# Minibinder interface changes against a Eubacteriales winged helix-turn-helix domain-containing protein

Target sequence: MNKVEVKAYLDNVEVLLTAGEYKLLLSLMENKNRAMTRTKLLEMLWDVDGNFVNDNTLTVTIKRLREKLKNPPCIKTLRGIGYRMEDS

Starting binder: SPPNYYNPTEEDVRDVIDYLKEMARKGKKKEALEEFENILEDMREAGVDPKLIRMIKRGKEEVAAQ

This is the structural model for those sequences.
């Protein structure tokens, strides 16, 4: 799975993501197998068009991303740290 | 149940420490120290392995001493 295919080919079904959800997915994919703190993810999302994503919005965005992707096992919550996407 | 909640590994903790040290090196020492403390607080609340908490504490001390 690569960045281009995430929008078109996940589960062989097209998935419509908001801009925030898409950028979050890309941030995780670009940093596969590395722990991403909540602050690091917020900073990466903050660089996008001036809209601030706060900590509560990140939690909701992760939840919605997981739901849209049918709860993929590769997106893991790391207790006390943040999130990690693994190779599936 | 919480199906996607995992204990961090030592490698996860090293990744975090490396990121915060880089943040401090780039002139954001105060922000890095604040994030170290936020993570420590969260790890203590989550009941994470004390070894991992000590690793984060050591990383914070190293940054504070810069």
């Amino acid at each position: 799975m690569n960045k281009v295919e995430v929008k078109a080919y996940l589960d062989n079904v097209e998935v419509l993501l908001t801009a925030g959800e898409y950028k979050l997915l890309l941030s995780l994919m670009e940093n596969k197998n590395r722990a991403m703190t909540r602050t690091k993810l917020l900073e990466m999302l903050w660089d996008v068009d001036g809209n601030f994503v706060n900590d509560n919005t990140l939690t909701v965005t992760i939840k919605r991303l997981r739901e849209k992707l049918k709860n993929p096992p590769c997106i893991k919550t790391l207790r006390g740290i943040g999130y990690r996407m693994e190779d599936s | 149940s919480p199906p996607n909640y995992y204990n961090p590994t030592e490698e996860d903790v090293r990744d975090v420490i490396d990121y915060l040290k880089e943040m401090a090196r780039k002139g954001k020492k105060k922000e890095a120290l604040e994030e170290f403390e936020n993570i420590l607080e969260d790890m203590r609340e989550a009941g994470v392995d004390p070894k991992l908490i000590r690793m984060i504490k050591r990383g914070k001390e190293e940054v504070a001493a810069q």

All structures and binding outcomes here are predicted, not measured.

## The helices and N-terminal loop

Trial 1 is D15E/I39V. Binder D15 grazes target N33, R34 and A35, while binder I39 grazes target T37, G80 and I81. The pair is predicted to diminish binding sharply. No reliable pose emerges, and such light contacts do not explain why.

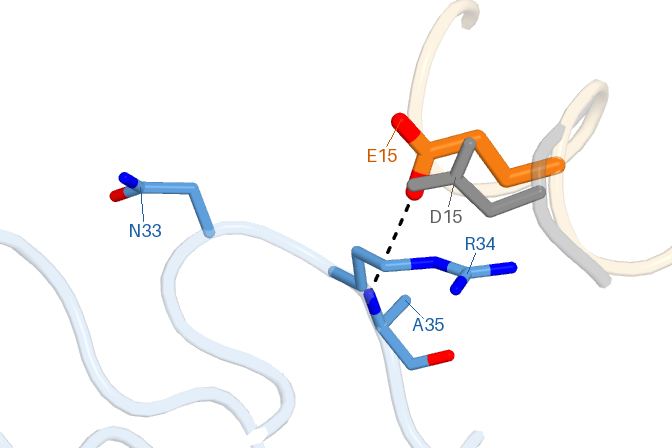
D15E beside target N33, R34 and A35, with the old side chain gray, the new one orange and target residues blue. Only one of the repeated predictions is pictured each time, with dashes for its possible hydrogen bonds; some don't hold up in repeat predictions, and the text doesn't count them.

Trial 2, V16A/V48P, alters a valine resting on target T37 and I81 and another resting on target R79. The variant is inferior by the score. A16 keeps only I81, and P48 has no lasting contact. Lost packing probably outweighs new contacts from binder M23 to target T39 and binder K28 to target E43.

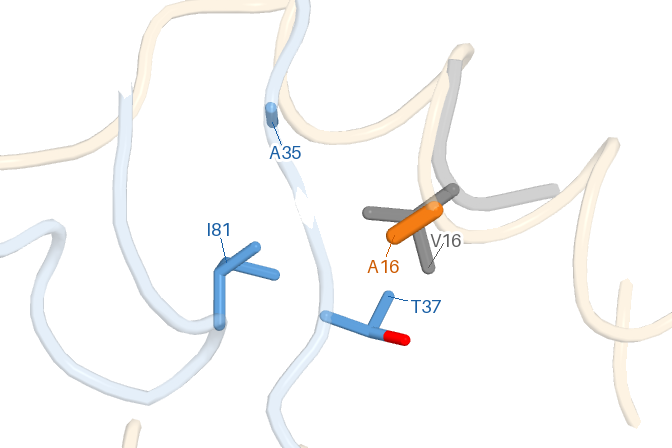
V16A with target A35, T37 and I81.

Trial 3 combines Y5W/Y6Q/D12S/M23F. Y5 lies against target T77 and R79, whose backbones pair with that of Y6, and Y6 also meets target K76. D12 contacts target A35 and L78 and forms a salt bridge with R84, while M23 brushes target E43. A much weaker binder is expected. Its placement is uncertain, and the loss of D12's charge is one possible cause.

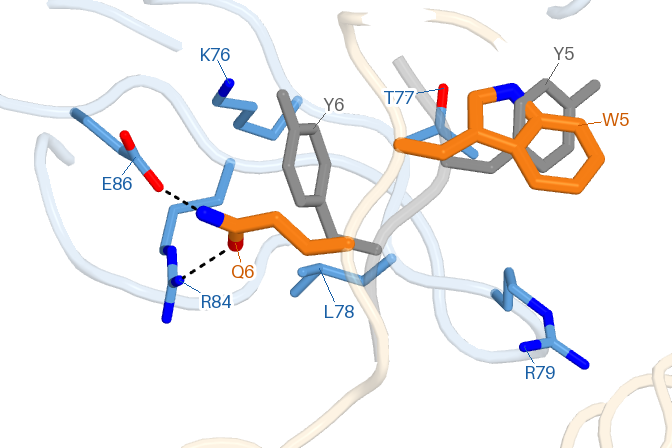
Y6Q and Y5W along target K76 through R79, R84 and E86.

Trial 4 makes Y5H alone, at the tyrosine lying on target T77 and R79. It is predicted to boost binding and becomes the running best. H5 retains only T77, so the large ring seems dispensable, though the contacts do not account for the gain.

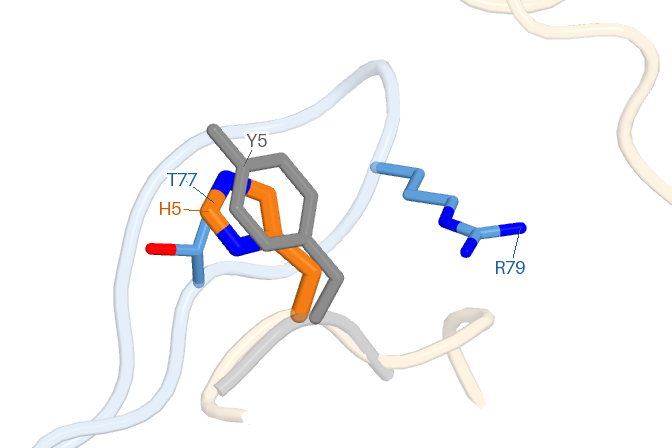
Y5H beside target T77 and R79.

In trial 5, Y19W/E35Q replaces a tyrosine lying on target K40 and a glutamate hydrogen bonded to target T37 and T39. The result is far inferior by the score. The binder adopts a different pose, with both new residues near target N33, R34 and A35. Losing the carboxylate that accepts the threonines' hydrogen bonds may release helix 2.

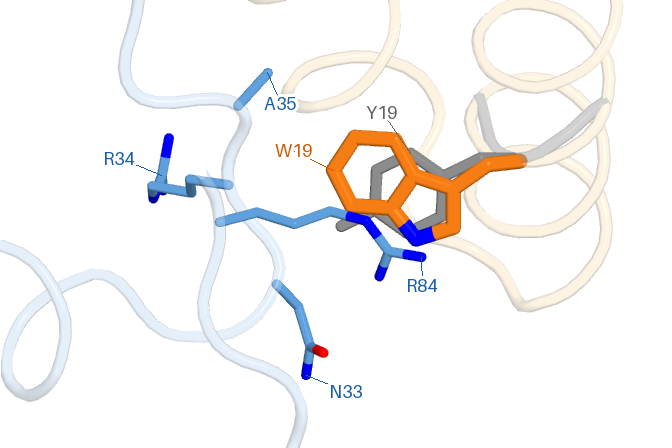
Y19W near target N33, R34, A35 and R84, with the old binder superimposed on the new pose.

Trial 6 is N4H/H5Y/Y6E/I39G. N4 leans on target R66, H5 on T77 and Y6 on K76. The backbones of N4 and Y6 pair with the target strand, and I39 skims target T37, G80 and I81. The set is predicted to be very damaging. The pairing survives, H4 adds target N71 and P72, and E6 forms salt bridges with target K76 and R84, although close to the like-charged E86. G39 skims only G80, making the missing isoleucine a plausible culprit.

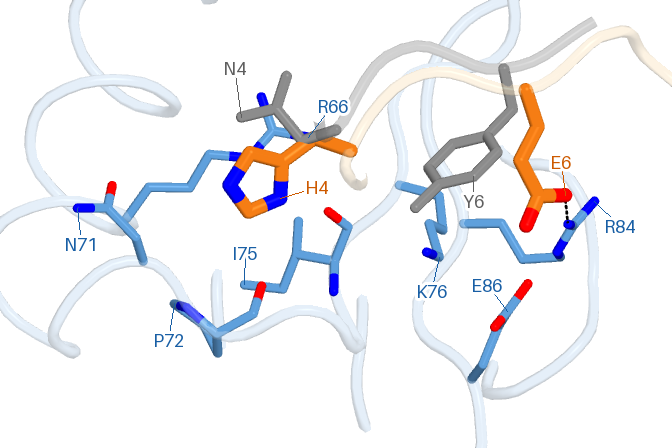
Y6E and N4H among target R66, N71, P72, K76, R84 and E86.

## Helix 2 and the chain's start

Trial 7, S1M/E35D, changes a terminal serine with no regular partner and the glutamate bonded to target T37 and T39. Predicted binding falls steeply, and no dependable pose remains. Aspartate keeps the charge but may be too short to reach the threonines.

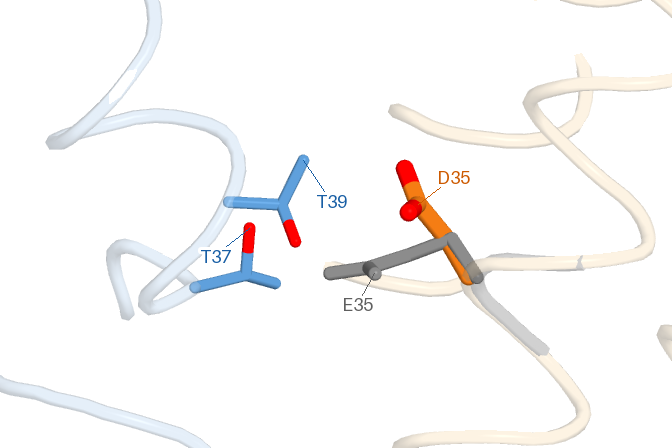
E35D near target T37 and T39, with the variant superimposed on the earlier pose.

Trial 8, S1T/I39T, involves the same free serine and the isoleucine at the edge of target T37, G80 and I81. The variant is expected to be a far weaker binder. The contacts stay the same and offer no explanation, but a smaller, polar side chain at binder position 39 might unsettle the helices' packing.

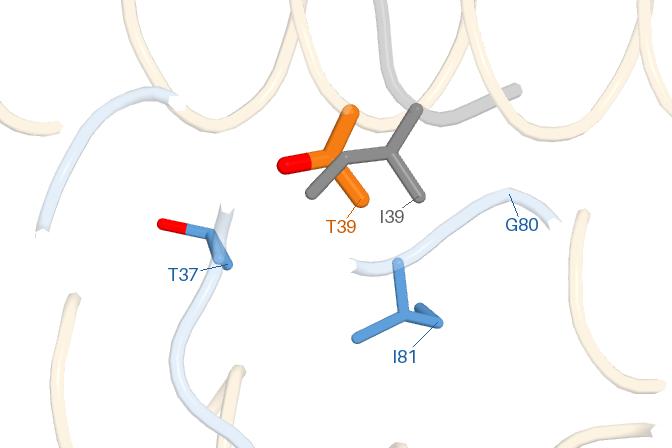
I39T facing target T37, G80 and I81.

Trial 9 is M43Y, where the methionine sits against target G80. This single change is predicted to be severely damaging. The complex has no trustworthy pose, perhaps because a rigid ring cannot fit where the glycine lets the two chains approach closely.

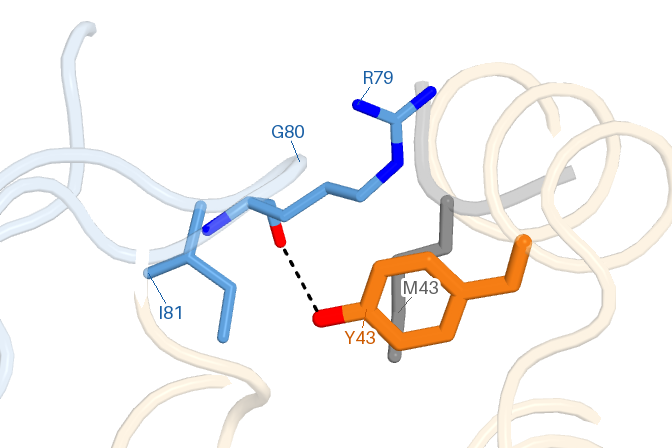
M43Y beside target R79, G80 and I81.

## Contacts around the target's strands

Trial 10 makes N4S/H5E/D15E/Y19F. N4 meets target R66 and the T77 backbone, H5 meets T77, D15 brushes N33 through A35, and Y19 lies on K40. The combination is markedly inferior by the score. E5 gains a salt bridge to target R79, E15 meets R34 and F19 keeps K40. S4, however, loses the backbone hydrogen bond, which may loosen the loop.

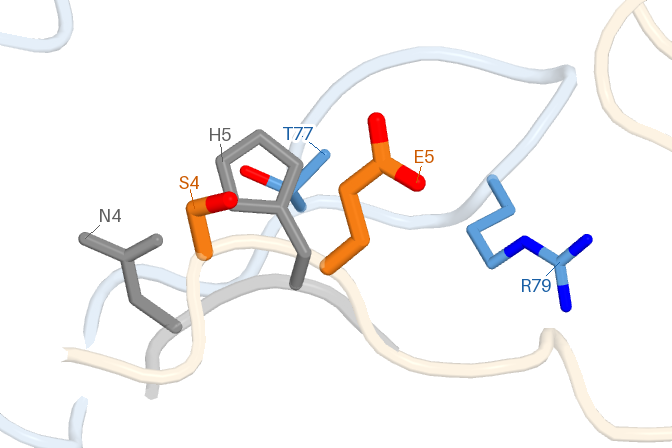
N4S and H5E near target T77 and R79, with the old binder superimposed on the new pose.

Trial 11, K28R/M43T, replaces a lysine without a steady partner and the methionine on target G80. It is predicted to be advantageous, and both changes join the running best. R28 forms a salt bridge with target E43, although binder E31 now lies near that acid too. Binder T43 fits against target G80 and I81. Either the charge pair or the compact side chain could be responsible.

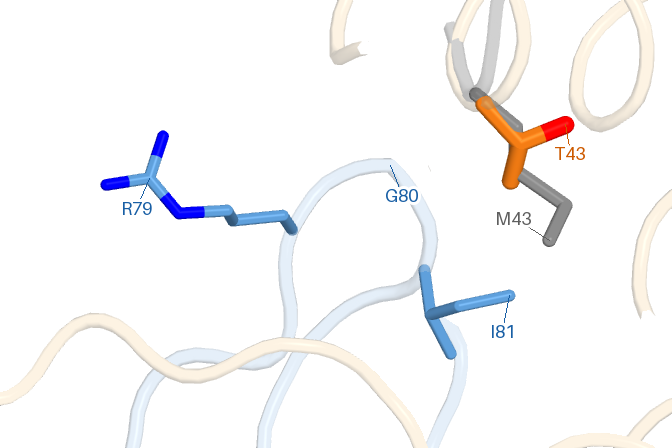
M43T against target R79, G80 and I81.

Trial 12 tests H5E by itself, at the histidine touching target T77. It is predicted to be tolerated, scoring about level, and is not kept. E5 adds a salt bridge to target R79, possibly offset as binder N4 loses target R66 and binder T43 loses target I81.

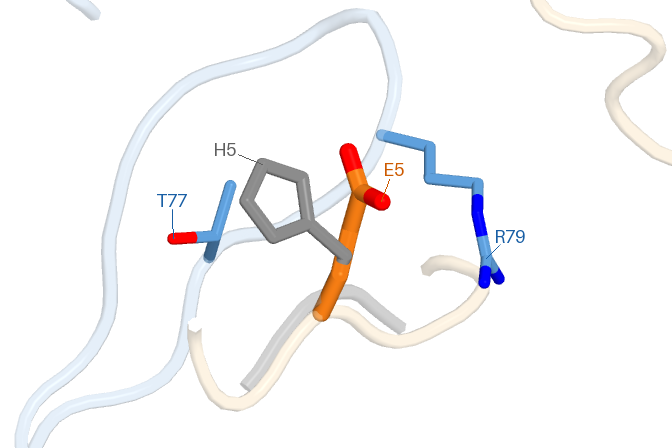
H5E with target T77 and R79.

## Across both helices

Trial 13 is D12N/R28F/D42Q/A46L. D12 and R28 form salt bridges with target R84 and E43 respectively, while D42 sits on target G80 and A46 on R79. Binding is predicted to diminish greatly, with no credible pose. Removing both charge pairs is a likely contributor.

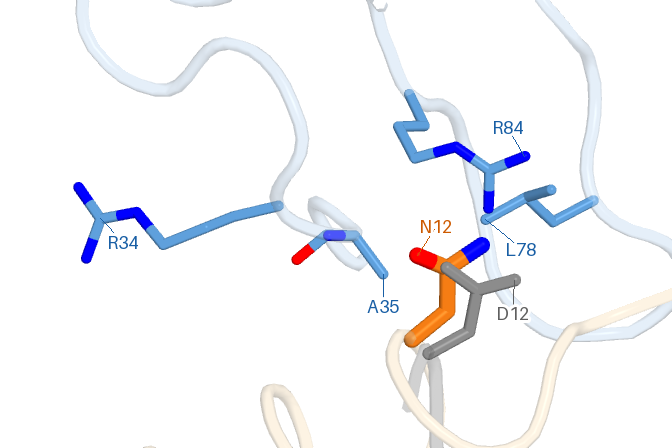
D12N near target R34, A35, L78 and R84, with the variant superimposed on the earlier pose.

Trial 14, D12V/D42E, alters the aspartate held by target A35, L78 and R84 and the one on target G80. A far weaker binder is expected, and its position is unresolved. Valine cannot pair with R84, though the longer E42 might also crowd the glycine.

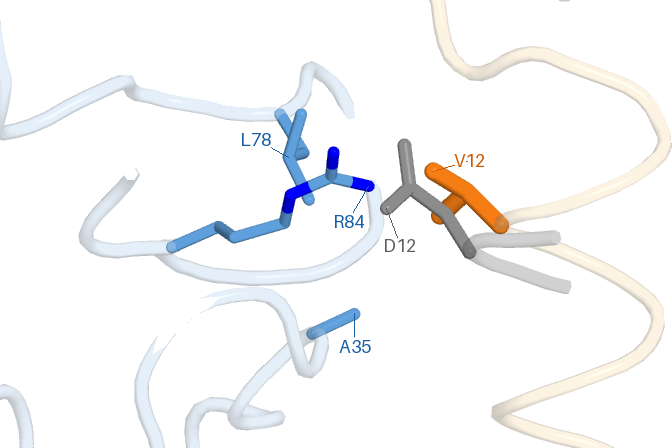
D12V beside target A35, L78 and R84.

Trial 15 isolates I39G, at the residue lightly touching target T37, G80 and I81. It is far inferior by the score. Only a faint G80 contact remains. Glycine probably leaves a cavity and destabilizes helix 2, which could be enough to explain trial 6.

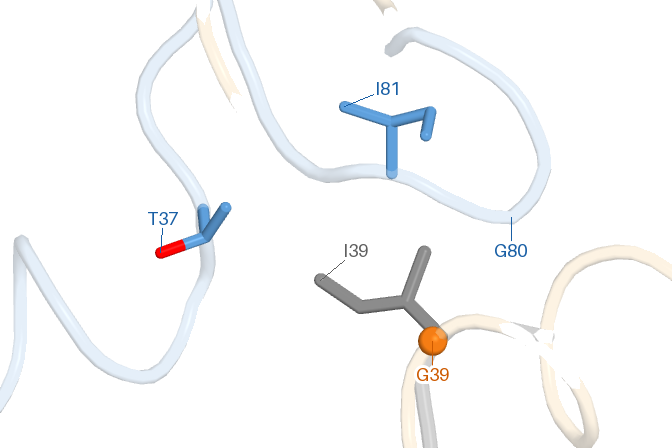
I39G opposite target T37, G80 and I81.

Trial 16, P8E/I39Y, replaces the proline on target I81 and the isoleucine just reaching it. The pair is predicted to be highly damaging, and no firm pose is found. Tyrosine may overfill the space, or glutamate may be a poor partner for the nonpolar I81.

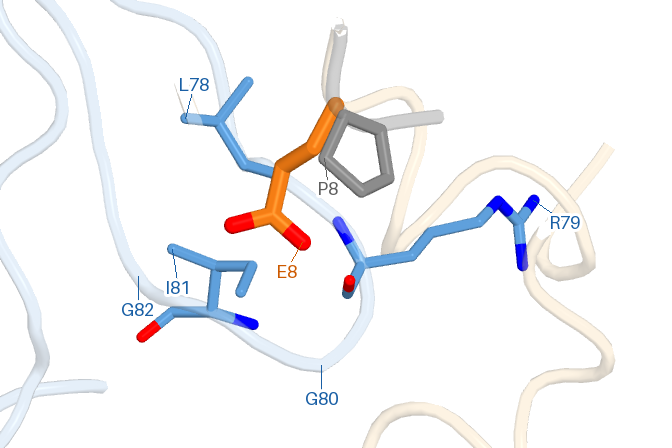
P8E near target L78 through G82, with the variant superimposed on the earlier pose.

Trial 17 makes only E35M, at the glutamate hydrogen bonded to target T39. Expected binding drops heavily, leaving the pose in doubt. Methionine has the length but no carboxylate. Together with the glutamine and aspartate variants, this suggests that both charge and reach matter.

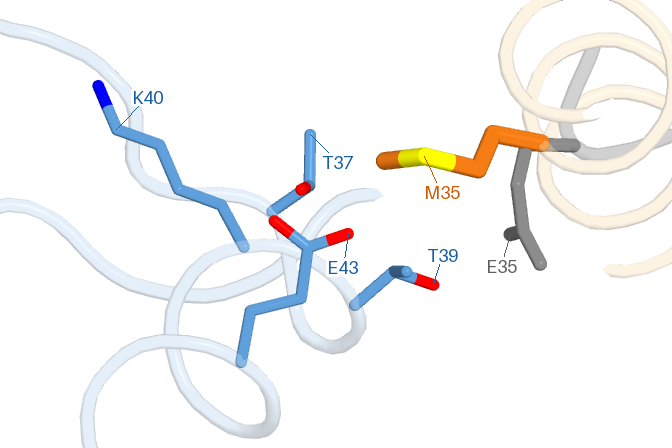
E35M near target T37, T39, K40 and E43.

## The loops and helix 1

Trial 18 is H5E/Y6E/Y19W/V48I. H5 touches target T77, and Y6 lies on K76 while pairing with the strand backbone. Y19 meets target K40 and hydrogen bonds to E43, and V48 just reaches R79. The variant is superior by the score and becomes the running best.

E5 touches target T77 and R79. E6 keeps the backbone pairing and adds target L78 and a salt bridge to R84, despite the nearby E86. W19 covers target T37, T39 and K40, and I48 rests on R79. Binder N4 trades target R66 for P73 and hydrogen bonds to the P72 and I75 backbones. No single change can take the credit, but Y19W and Y6E may have been masked earlier by E35Q and I39G.

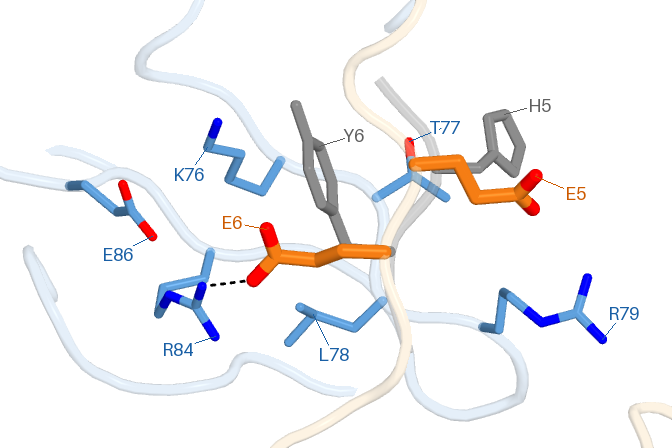
Y6E and H5E along target K76 through R79, R84 and E86.

## What this target wants

The best design overall carries Y5E/Y6E/Y19W/K28R/M43T/V48I. It has a confidently modelled interface and is expected to bind far better than the start.

Final binder: SPPNEENPTEEDVRDVIDWLKEMARKGRKKEALEEFENILEDTREAGIDPKLIRMIKRGKEEVAAQ

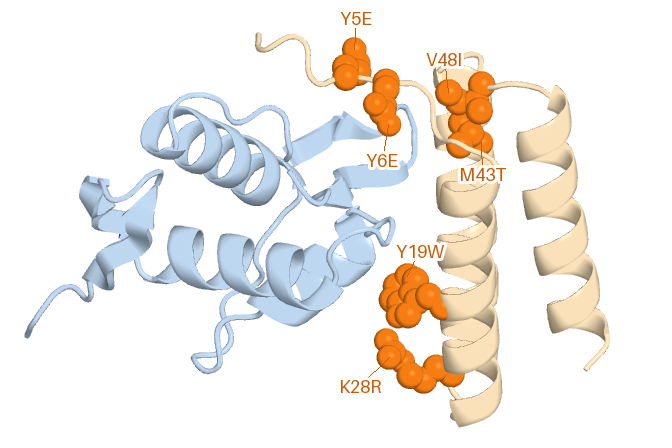
The final complex, with the target pale blue, the binder pale orange and side chains that differ from the start as orange spheres.

The predictions favor an N-terminal loop whose backbone pairs with target T77 and R79 through binder positions 4 and 6, with asparagine at 4. Position 5 is more permissive. They also favor complementary charges: binder E6 and D12 at target R84, binder D15 at target R34, and binder R28 at target E43. Binder position 35 appears to need glutamate for hydrogen bonding to target T39.

For packing, the favored design sets binder P8, V16 and a compact T43 around target I81, binder W19 across target T37, T39 and K40, and binder I48 on target R79. Isoleucine at binder position 39 is worth keeping despite its faint contacts, since every variant replacing it fares much worse.

The predictions argue against glycine at binder position 39, tyrosine at 43 and methionine at 35, each very damaging alone. With less certainty, because other changes accompany them, they also disfavor neutralizing D12 or trimming V16.